Designing a nanobody against a transposase zinc-ribbon domain-containing protein

The target is a transposase zinc-ribbon domain-containing protein, or possibly one domain of it, and the binder is a 122-residue nanobody.

Target sequence: MRPETLLAKFNLKGMNYQAIHQGGRSKFSVEEQLAMVGVSWKSSPIGFLVLFVETQDCRYSRQALEKEIQSEIATLTQNWRGQRSESAFAAMVDAAIEEATHPQGTICSSCGGSGLYKTSHRQMRKCTHCEEGRVLWRPESRYVAMCSRGFICSYPIFKRYNAILEELSQWLAAKRNAAMLTLMERIEREEETYALMN

Starting nanobody: QVQLQESGGGLVQAGGSLRLSCAVSGSSLSSLDMDWYRQAPGKQRELVASLMDDGEIYYADSVKGRFTITRDNAKNTVYLQMNSLKPEDTAVYYCHAFRTVTRRGIEMSEYWGQGTQVTVSS

A model of the two together, with the target as the first chain:
Amino acid sequence: MRPETLLAKFNLKGMNYQAIHQGGRSKFSVEEQLAMVGVSWKSSPIGFLVLFVETQDCRYSRQALEKEIQSEIATLTQNWRGQRSESAFAAMVDAAIEEATHPQGTICSSCGGSGLYKTSHRQMRKCTHCEEGRVLWRPESRYVAMCSRGFICSYPIFKRYNAILEELSQWLAAKRNAAMLTLMERIEREEETYALMN
Amino acid sequence: QVQLQESGGGLVQAGGSLRLSCAVSGSSLSSLDMDWYRQAPGKQRELVASLMDDGEIYYADSVKGRFTITRDNAKNTVYLQMNSLKPEDTAVYYCHAFRTVTRRGIEMSEYWGQGTQVTVSS
């Protein structure tokens, strides 16, 4: 069973009946599938919030994740002795979530995610703006992400906030990866137990 | 403790030149982003030039080609050479330093000089 399928069925406010019902047939009951997420949740709650935003665009999880990121920013900046920009921190929360929920990069706007451009019949060329339809997360990608969220600044000013954004991105990636690994290990264990009993 | 002392401001005719100096004490210049800001009366303070700790240089569009930021590590001093001065360059110019330390978390410090007046007459 793929962890993305299980994550798509889990709902913090309740069961996602339509996703589970349309998820087809599984060797596990609905209750067993939800229990796999529920037991795994405790290992990395922030990581599971990232995964739920990534897989479901869950507004509840996004709001909770925003609060967690705001708290982490406060911790990271407790020794800041200069002027602070509230618009930078607000943009940073959204930019950090965008990066954490798109670990393979953003969809390339030049090719629309195909990795190819100027296609005609029998002529396809690699897009020169991306890698296979994705633009990897780099300092310039983060600069664009913050600017698009209302923090318009010169690059030296961005560079100072970027130290915080890089730390947030690394922290969220670690949390997300821990949650995914825990869930995958749980699924493998349950599948092995099922195979032994049948 | 990092302290910054500006000098070199004054009155100059349009088309003239000035060189501002910022003497740094309490830290090596090589560990800092060094900036020049300016603030005209009734306007917001704006970044004019930056010499970043990795050696990259930034200029605001309004001063590109006219202003040059440099440093002298032996004197622990940053300079702003201002050529082809215009009346709109009239402002208080501030030296600014910024440090980020990331070894065990993020530590951010910034330091300001007292400012030096530059007046460009028409």

Numbering is sequential along each chain and follows no antibody scheme. All structures here are computed, and every verdict on binding is calculated from them, with nothing measured.

The site combines helical residues of the target, including L76, P156, K159, R160, I164 and E167, with a loop around W80. At the start, the nanobody's D33, D35 and Y37 engage target R160, its CDR2 covers target P156 and K159, and its CDR3 reaches target L76, I164 and the loop. Each step makes one or more swaps in the parent sequence, meaning the best design so far, and is compared with it.

What follows from S50->Y + I106->M, in CDR2 and CDR3?

Prediction: The pair underperforms in silico and is dropped. In the parent, binder S50 sits against target P156, and binder I106 against target L76, I164 and E167. The variant cannot be placed reliably on the target. Tyrosine may crowd the proline, or flexible methionine may fit less well, but the effects cannot be separated.

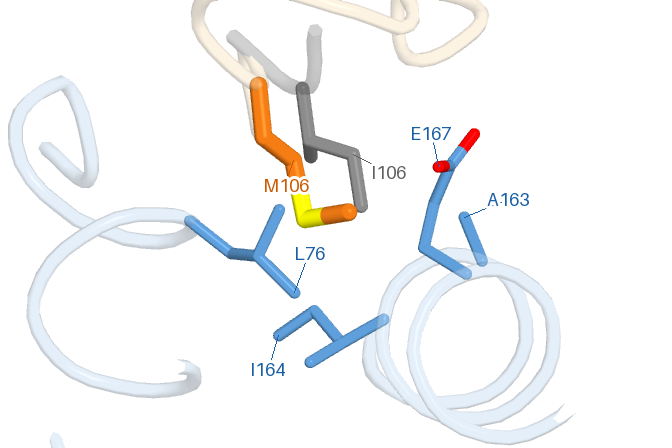
I106->M beside target L76, A163, I164 and E167, with the old side chain gray, the new one orange and target residues blue. Only one of the repeated predictions is pictured each time, with dashes for its possible hydrogen bonds; the text counts only contacts that most of the models share.

How does T102->R + I106->F, both in CDR3, compare?

Prediction: It comes out ahead, and both swaps enter the parent sequence. Binder T102 had no consistent partner, whereas arginine forms a salt bridge with target E167. F106 retains the isoleucine's contacts, adds target W80 and A163, and makes a backbone hydrogen bond with target L76. A broad ring plausibly suits this largely nonpolar patch, though this step cannot divide the credit. Elsewhere, binder D33 loses its salt bridge to target R160.

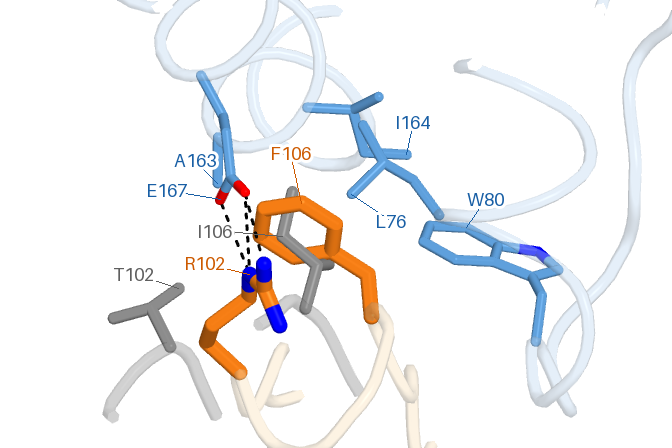
T102->R + I106->F with target L76, W80, A163, I164 and E167.

What does M52->I + Y58->F do in CDR2?

Prediction: This is a poorer predicted binder, so the parent stays. Binder M52 lies against target P156 and K159, and binder Y58 against target S154 and P156. After the swaps, no dependable binding arrangement emerges. Branching at 52 or the missing hydroxyl at 58 could be responsible.

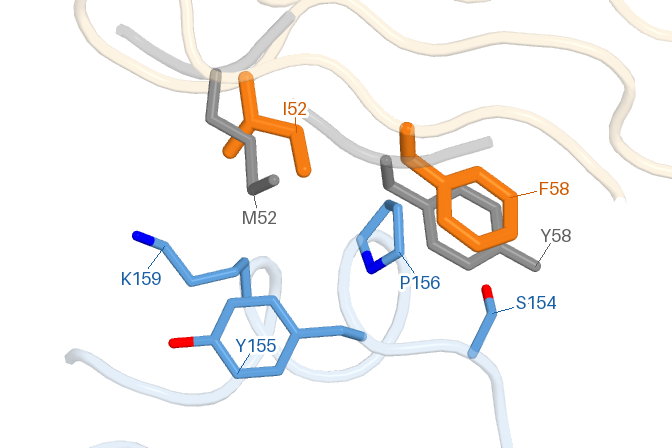
M52->I + Y58->F with target S154, Y155, P156 and K159.

What is the effect of G105->I in CDR3?

Prediction: Predicted binding is improved, and the swap is kept. Glycine only grazed target L76, while isoleucine rests against target T75, L76, Q78 and N79, probably covering surface that was left bare. Its neighbours adjust too: binder F98 gains contact with target W80 as F106 loses it, and the backbone of binder M108 trades a hydrogen bond to target G82 for one to N79.

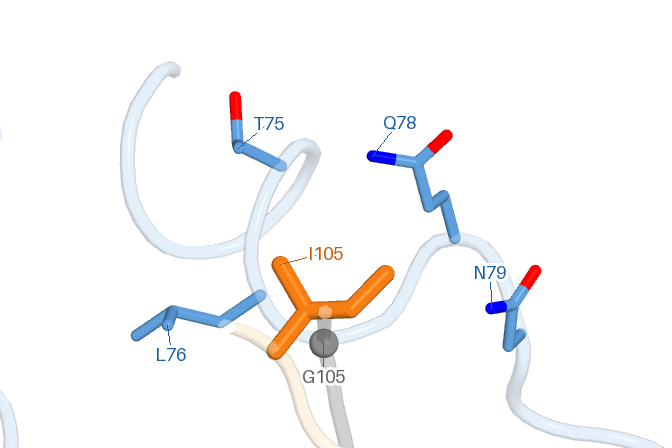
G105->I with target T75, L76, Q78 and N79.

How does D33->Y in CDR1 fare?

Prediction: It falls far behind in the prediction and is discarded. Binder D33 by now makes only marginal contact with target R160, yet with tyrosine there the complex cannot be modelled with confidence. So faint a contact does not explain the loss. The ring may be too large, or an acid may be useful near target K159 and R160.

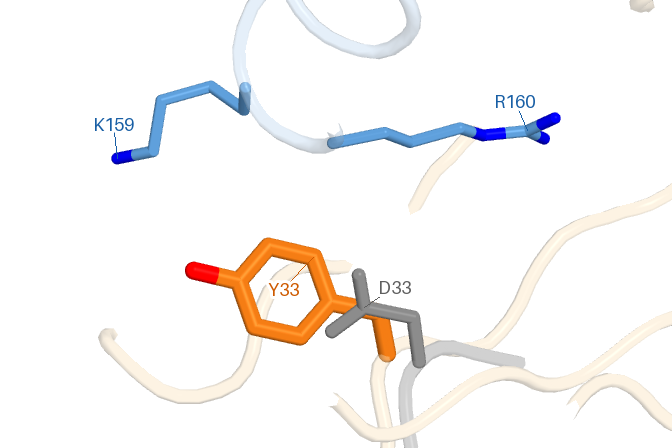
D33->Y with target K159 and R160.

What comes of D54->N + F98->V, in CDR2 and CDR3?

Prediction: Predicted binding is greatly reduced, and neither swap is kept. Neutral asparagine gives up the salt bridge from binder D54 to target K159. Valine at 98 still meets target R160 but no longer reaches W80 as the ring did. Binder R102 also loses its salt bridge to target E167, although D33 regains one to target R160. Either the lost charge or the lost bulk could account for the drop.

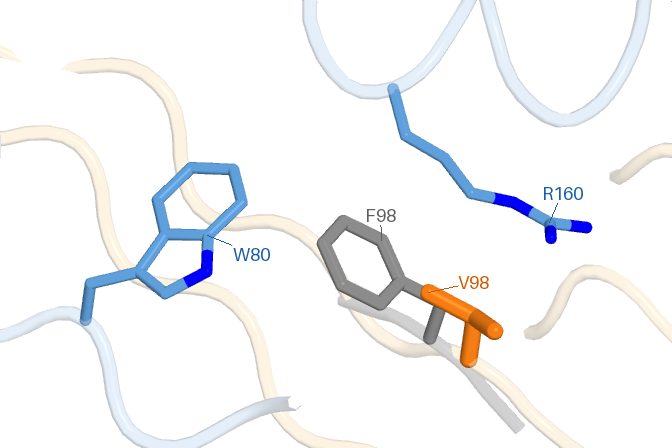
F98->V with target W80 and R160.

What happens with F106->T in CDR3?

Prediction: The variant underperforms badly in silico, leaving the parent in place. Binder F106 spans target L76, A163, I164 and E167, and with threonine there is no trustworthy model of the complex. A small, partly polar side chain presumably cannot cover that patch. Because this swap stands alone, it shows that the prediction depends heavily on position 106.

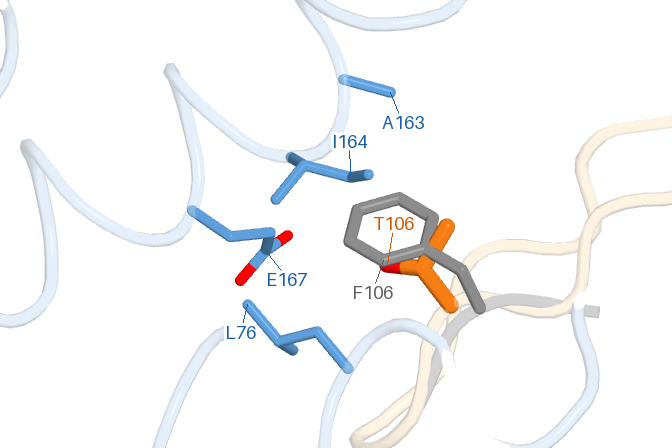
F106->T with target L76, A163, I164 and E167.

Where does Y58->W in CDR2 leave the design?

Prediction: It outperforms the parent in silico and replaces it. Tryptophan touches the same target residues as tyrosine, S154 and P156, so no new partner explains the gain. Aromatic faces often stack well against proline, and the larger ring system may simply cover it more fully.

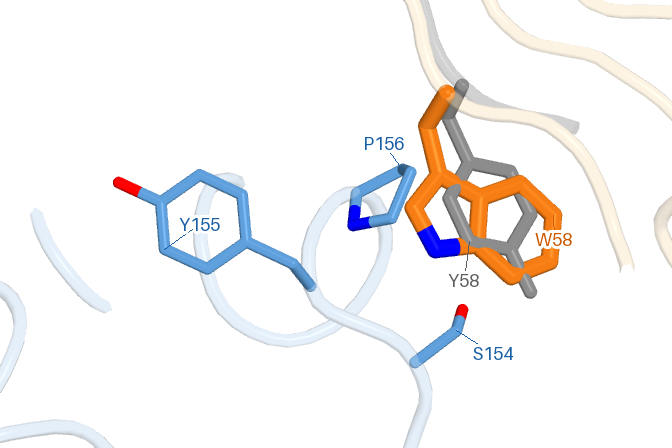
Y58->W with target S154, Y155 and P156.

What about R102->Q in CDR3?

Prediction: Predicted binding is essentially unchanged, and the parent keeps its arginine. The salt bridge to target E167 becomes a hydrogen bond from glutamine to the same residue. A neutral donor seems to serve about as well as a positive charge here.

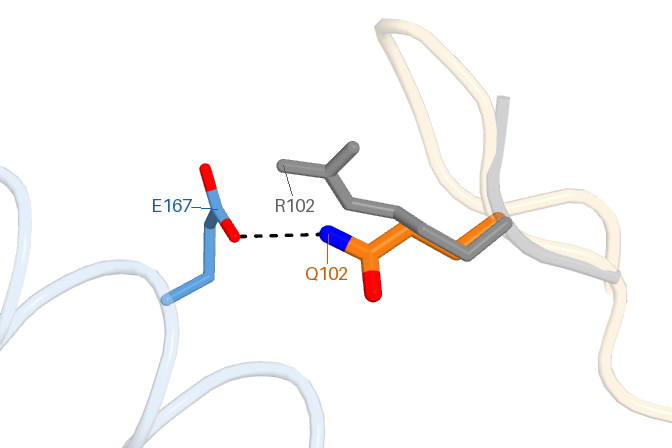
R102->Q with target E167.

How does the design respond to F106->R in CDR3?

Prediction: It becomes a much poorer predicted binder, and the swap is rejected. One might expect arginine to pair with target E167, but it leaves the phenylalanine's patch and merely brushes target N79. Binder R102 loses its salt bridge to E167, and binder I105 loses target T75 and Q78. Size alone is evidently not enough, probably because a charged group is costly to bury against leucine and isoleucine.

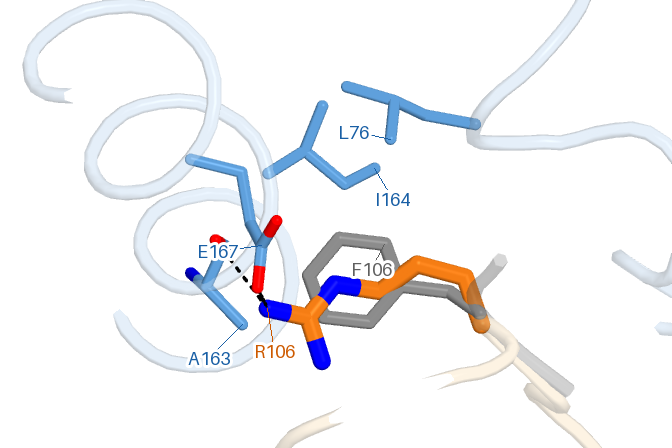
F106->R with target L76, A163, I164 and E167.

What results from F106->I + E107->K, side by side in CDR3?

Prediction: The pair comes out well behind and is set aside. Isoleucine keeps the ring's target partners and the backbone hydrogen bond to L76, while lysine lies closer against target N79 than glutamate did. Farther off, binder D54 and E56 lose their salt bridges to target K159, and D33 gains one. The cause could be a looser fit at 106 or the charge reversal at 107, so keeping the same partners locally is no guarantee.

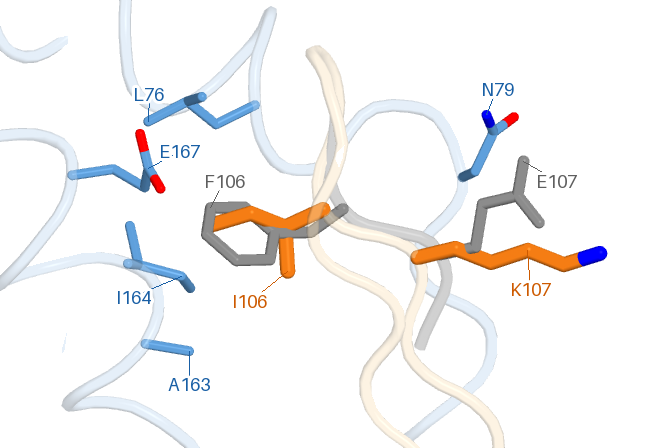
F106->I + E107->K with target L76, N79, A163, I164 and E167.

How does E110->Y in CDR3 turn out?

Prediction: Predicted binding is sharply reduced, so glutamate stays. Binder E110 touches target G82 and hydrogen bonds to the backbone at R81 and Q83. Tyrosine lies against G82 and Q83 but makes neither bond, and binder F98 loses contact with target W80. This stretch of target loop appears to reward hydrogen bonding more than added bulk.

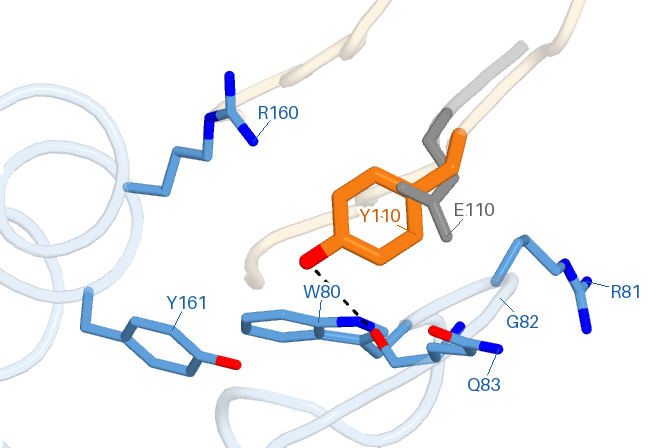
E110->Y with target W80, R81, G82, Q83, R160 and Y161.

What does T100->V in CDR3 change?

Prediction: The variant is a better predicted binder and becomes the parent sequence. Threonine had no lasting contact, whereas valine, similar in shape but with a methyl replacing the hydroxyl, settles against target W80. Binder F106 regains W80, and binder E107 hydrogen bonds to target N79. A more nonpolar setting for the tryptophan seems to outweigh the costs: binder M108 loses its backbone hydrogen bonds to target N79 and R81, and binder E56 comes near the like-charged target E140.

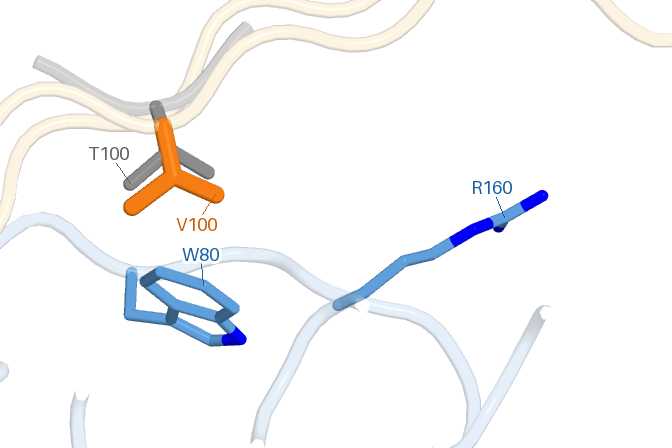
T100->V with target W80 and R160.

How does S50->D + F106->L, in CDR2 and CDR3, perform?

Prediction: It trails far behind in the prediction and is not carried forward. The parent has binder S50 against target P156 and F106 across the patch from target L76 to E167, while the variant finds no credible placement. A charge beside the proline and a smaller side chain at 106 are both plausible causes.

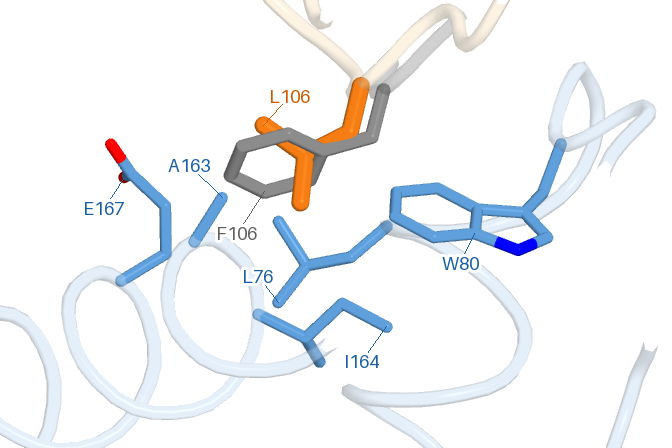
F106->L with target L76, W80, A163, I164 and E167.

What is the outcome of M108->F in CDR3?

Prediction: It underperforms by a wide margin in silico, and methionine is retained. Binder M108 runs along target W80, R81 and G82. Phenylalanine keeps W80 and G82 but loses R81, while binder F98 parts from W80 and binder E107 loses its hydrogen bond to target N79. A rigid ring probably follows this loop less well than a flexible chain.

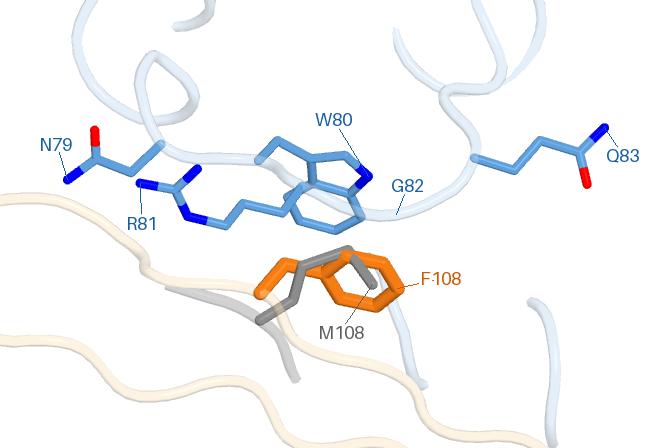
M108->F with target N79, W80, R81, G82 and Q83.

What does D35->W in CDR1 bring?

Prediction: Predicted binding is much reduced, and the parent stands. Binder D35 forms a salt bridge with target R160, and the tryptophan variant yields no reliable complex. The swap removes the arginine's charge partner and adds considerable bulk, and either could disrupt the fit.

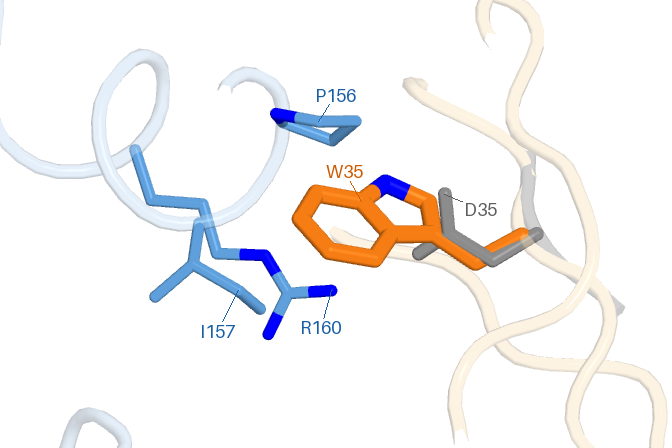
D35->W, laid onto the earlier design's pose, with target P156, I157 and R160.

The best design overall carries Y58->W + T100->V + T102->R + G105->I + I106->F. It is a far better predicted binder than the start, and its interface is modelled with confidence.

Final sequence: QVQLQESGGGLVQAGGSLRLSCAVSGSSLSSLDMDWYRQAPGKQRELVASLMDDGEIWYADSVKGRFTITRDNAKNTVYLQMNSLKPEDTAVYYCHAFRVVRRRIFEMSEYWGQGTQVTVSS

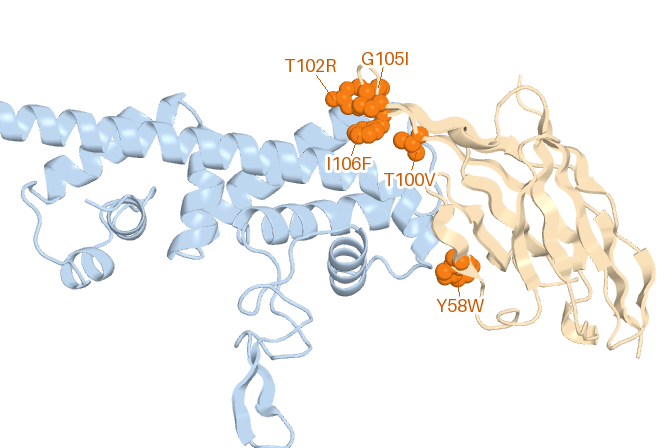
The whole final complex, with the target pale blue, the binder pale orange and side chains that differ from the start as orange spheres.

For this target, the predictions favor nonpolar CDR3 side chains around target L76, W80 and I164: phenylalanine at binder position 106, isoleucine at 105, valine at 100 and flexible methionine at 108. They also favor tryptophan at binder 58 over target P156, aspartate at 35 facing target R160, and glutamate at 110 by the target loop. Arginine and glutamine at 102 serve about equally opposite target E167. Binder S50, M52, D54 and F98 seem worth keeping, although they were changed only in paired swaps.

The predictions argue against threonine or arginine at binder 106, and against the aromatic replacements tried at 33, 35, 108 and 110. Added bulk is favored only in particular places, and the existing polar contacts with target R160 and the loop are best preserved.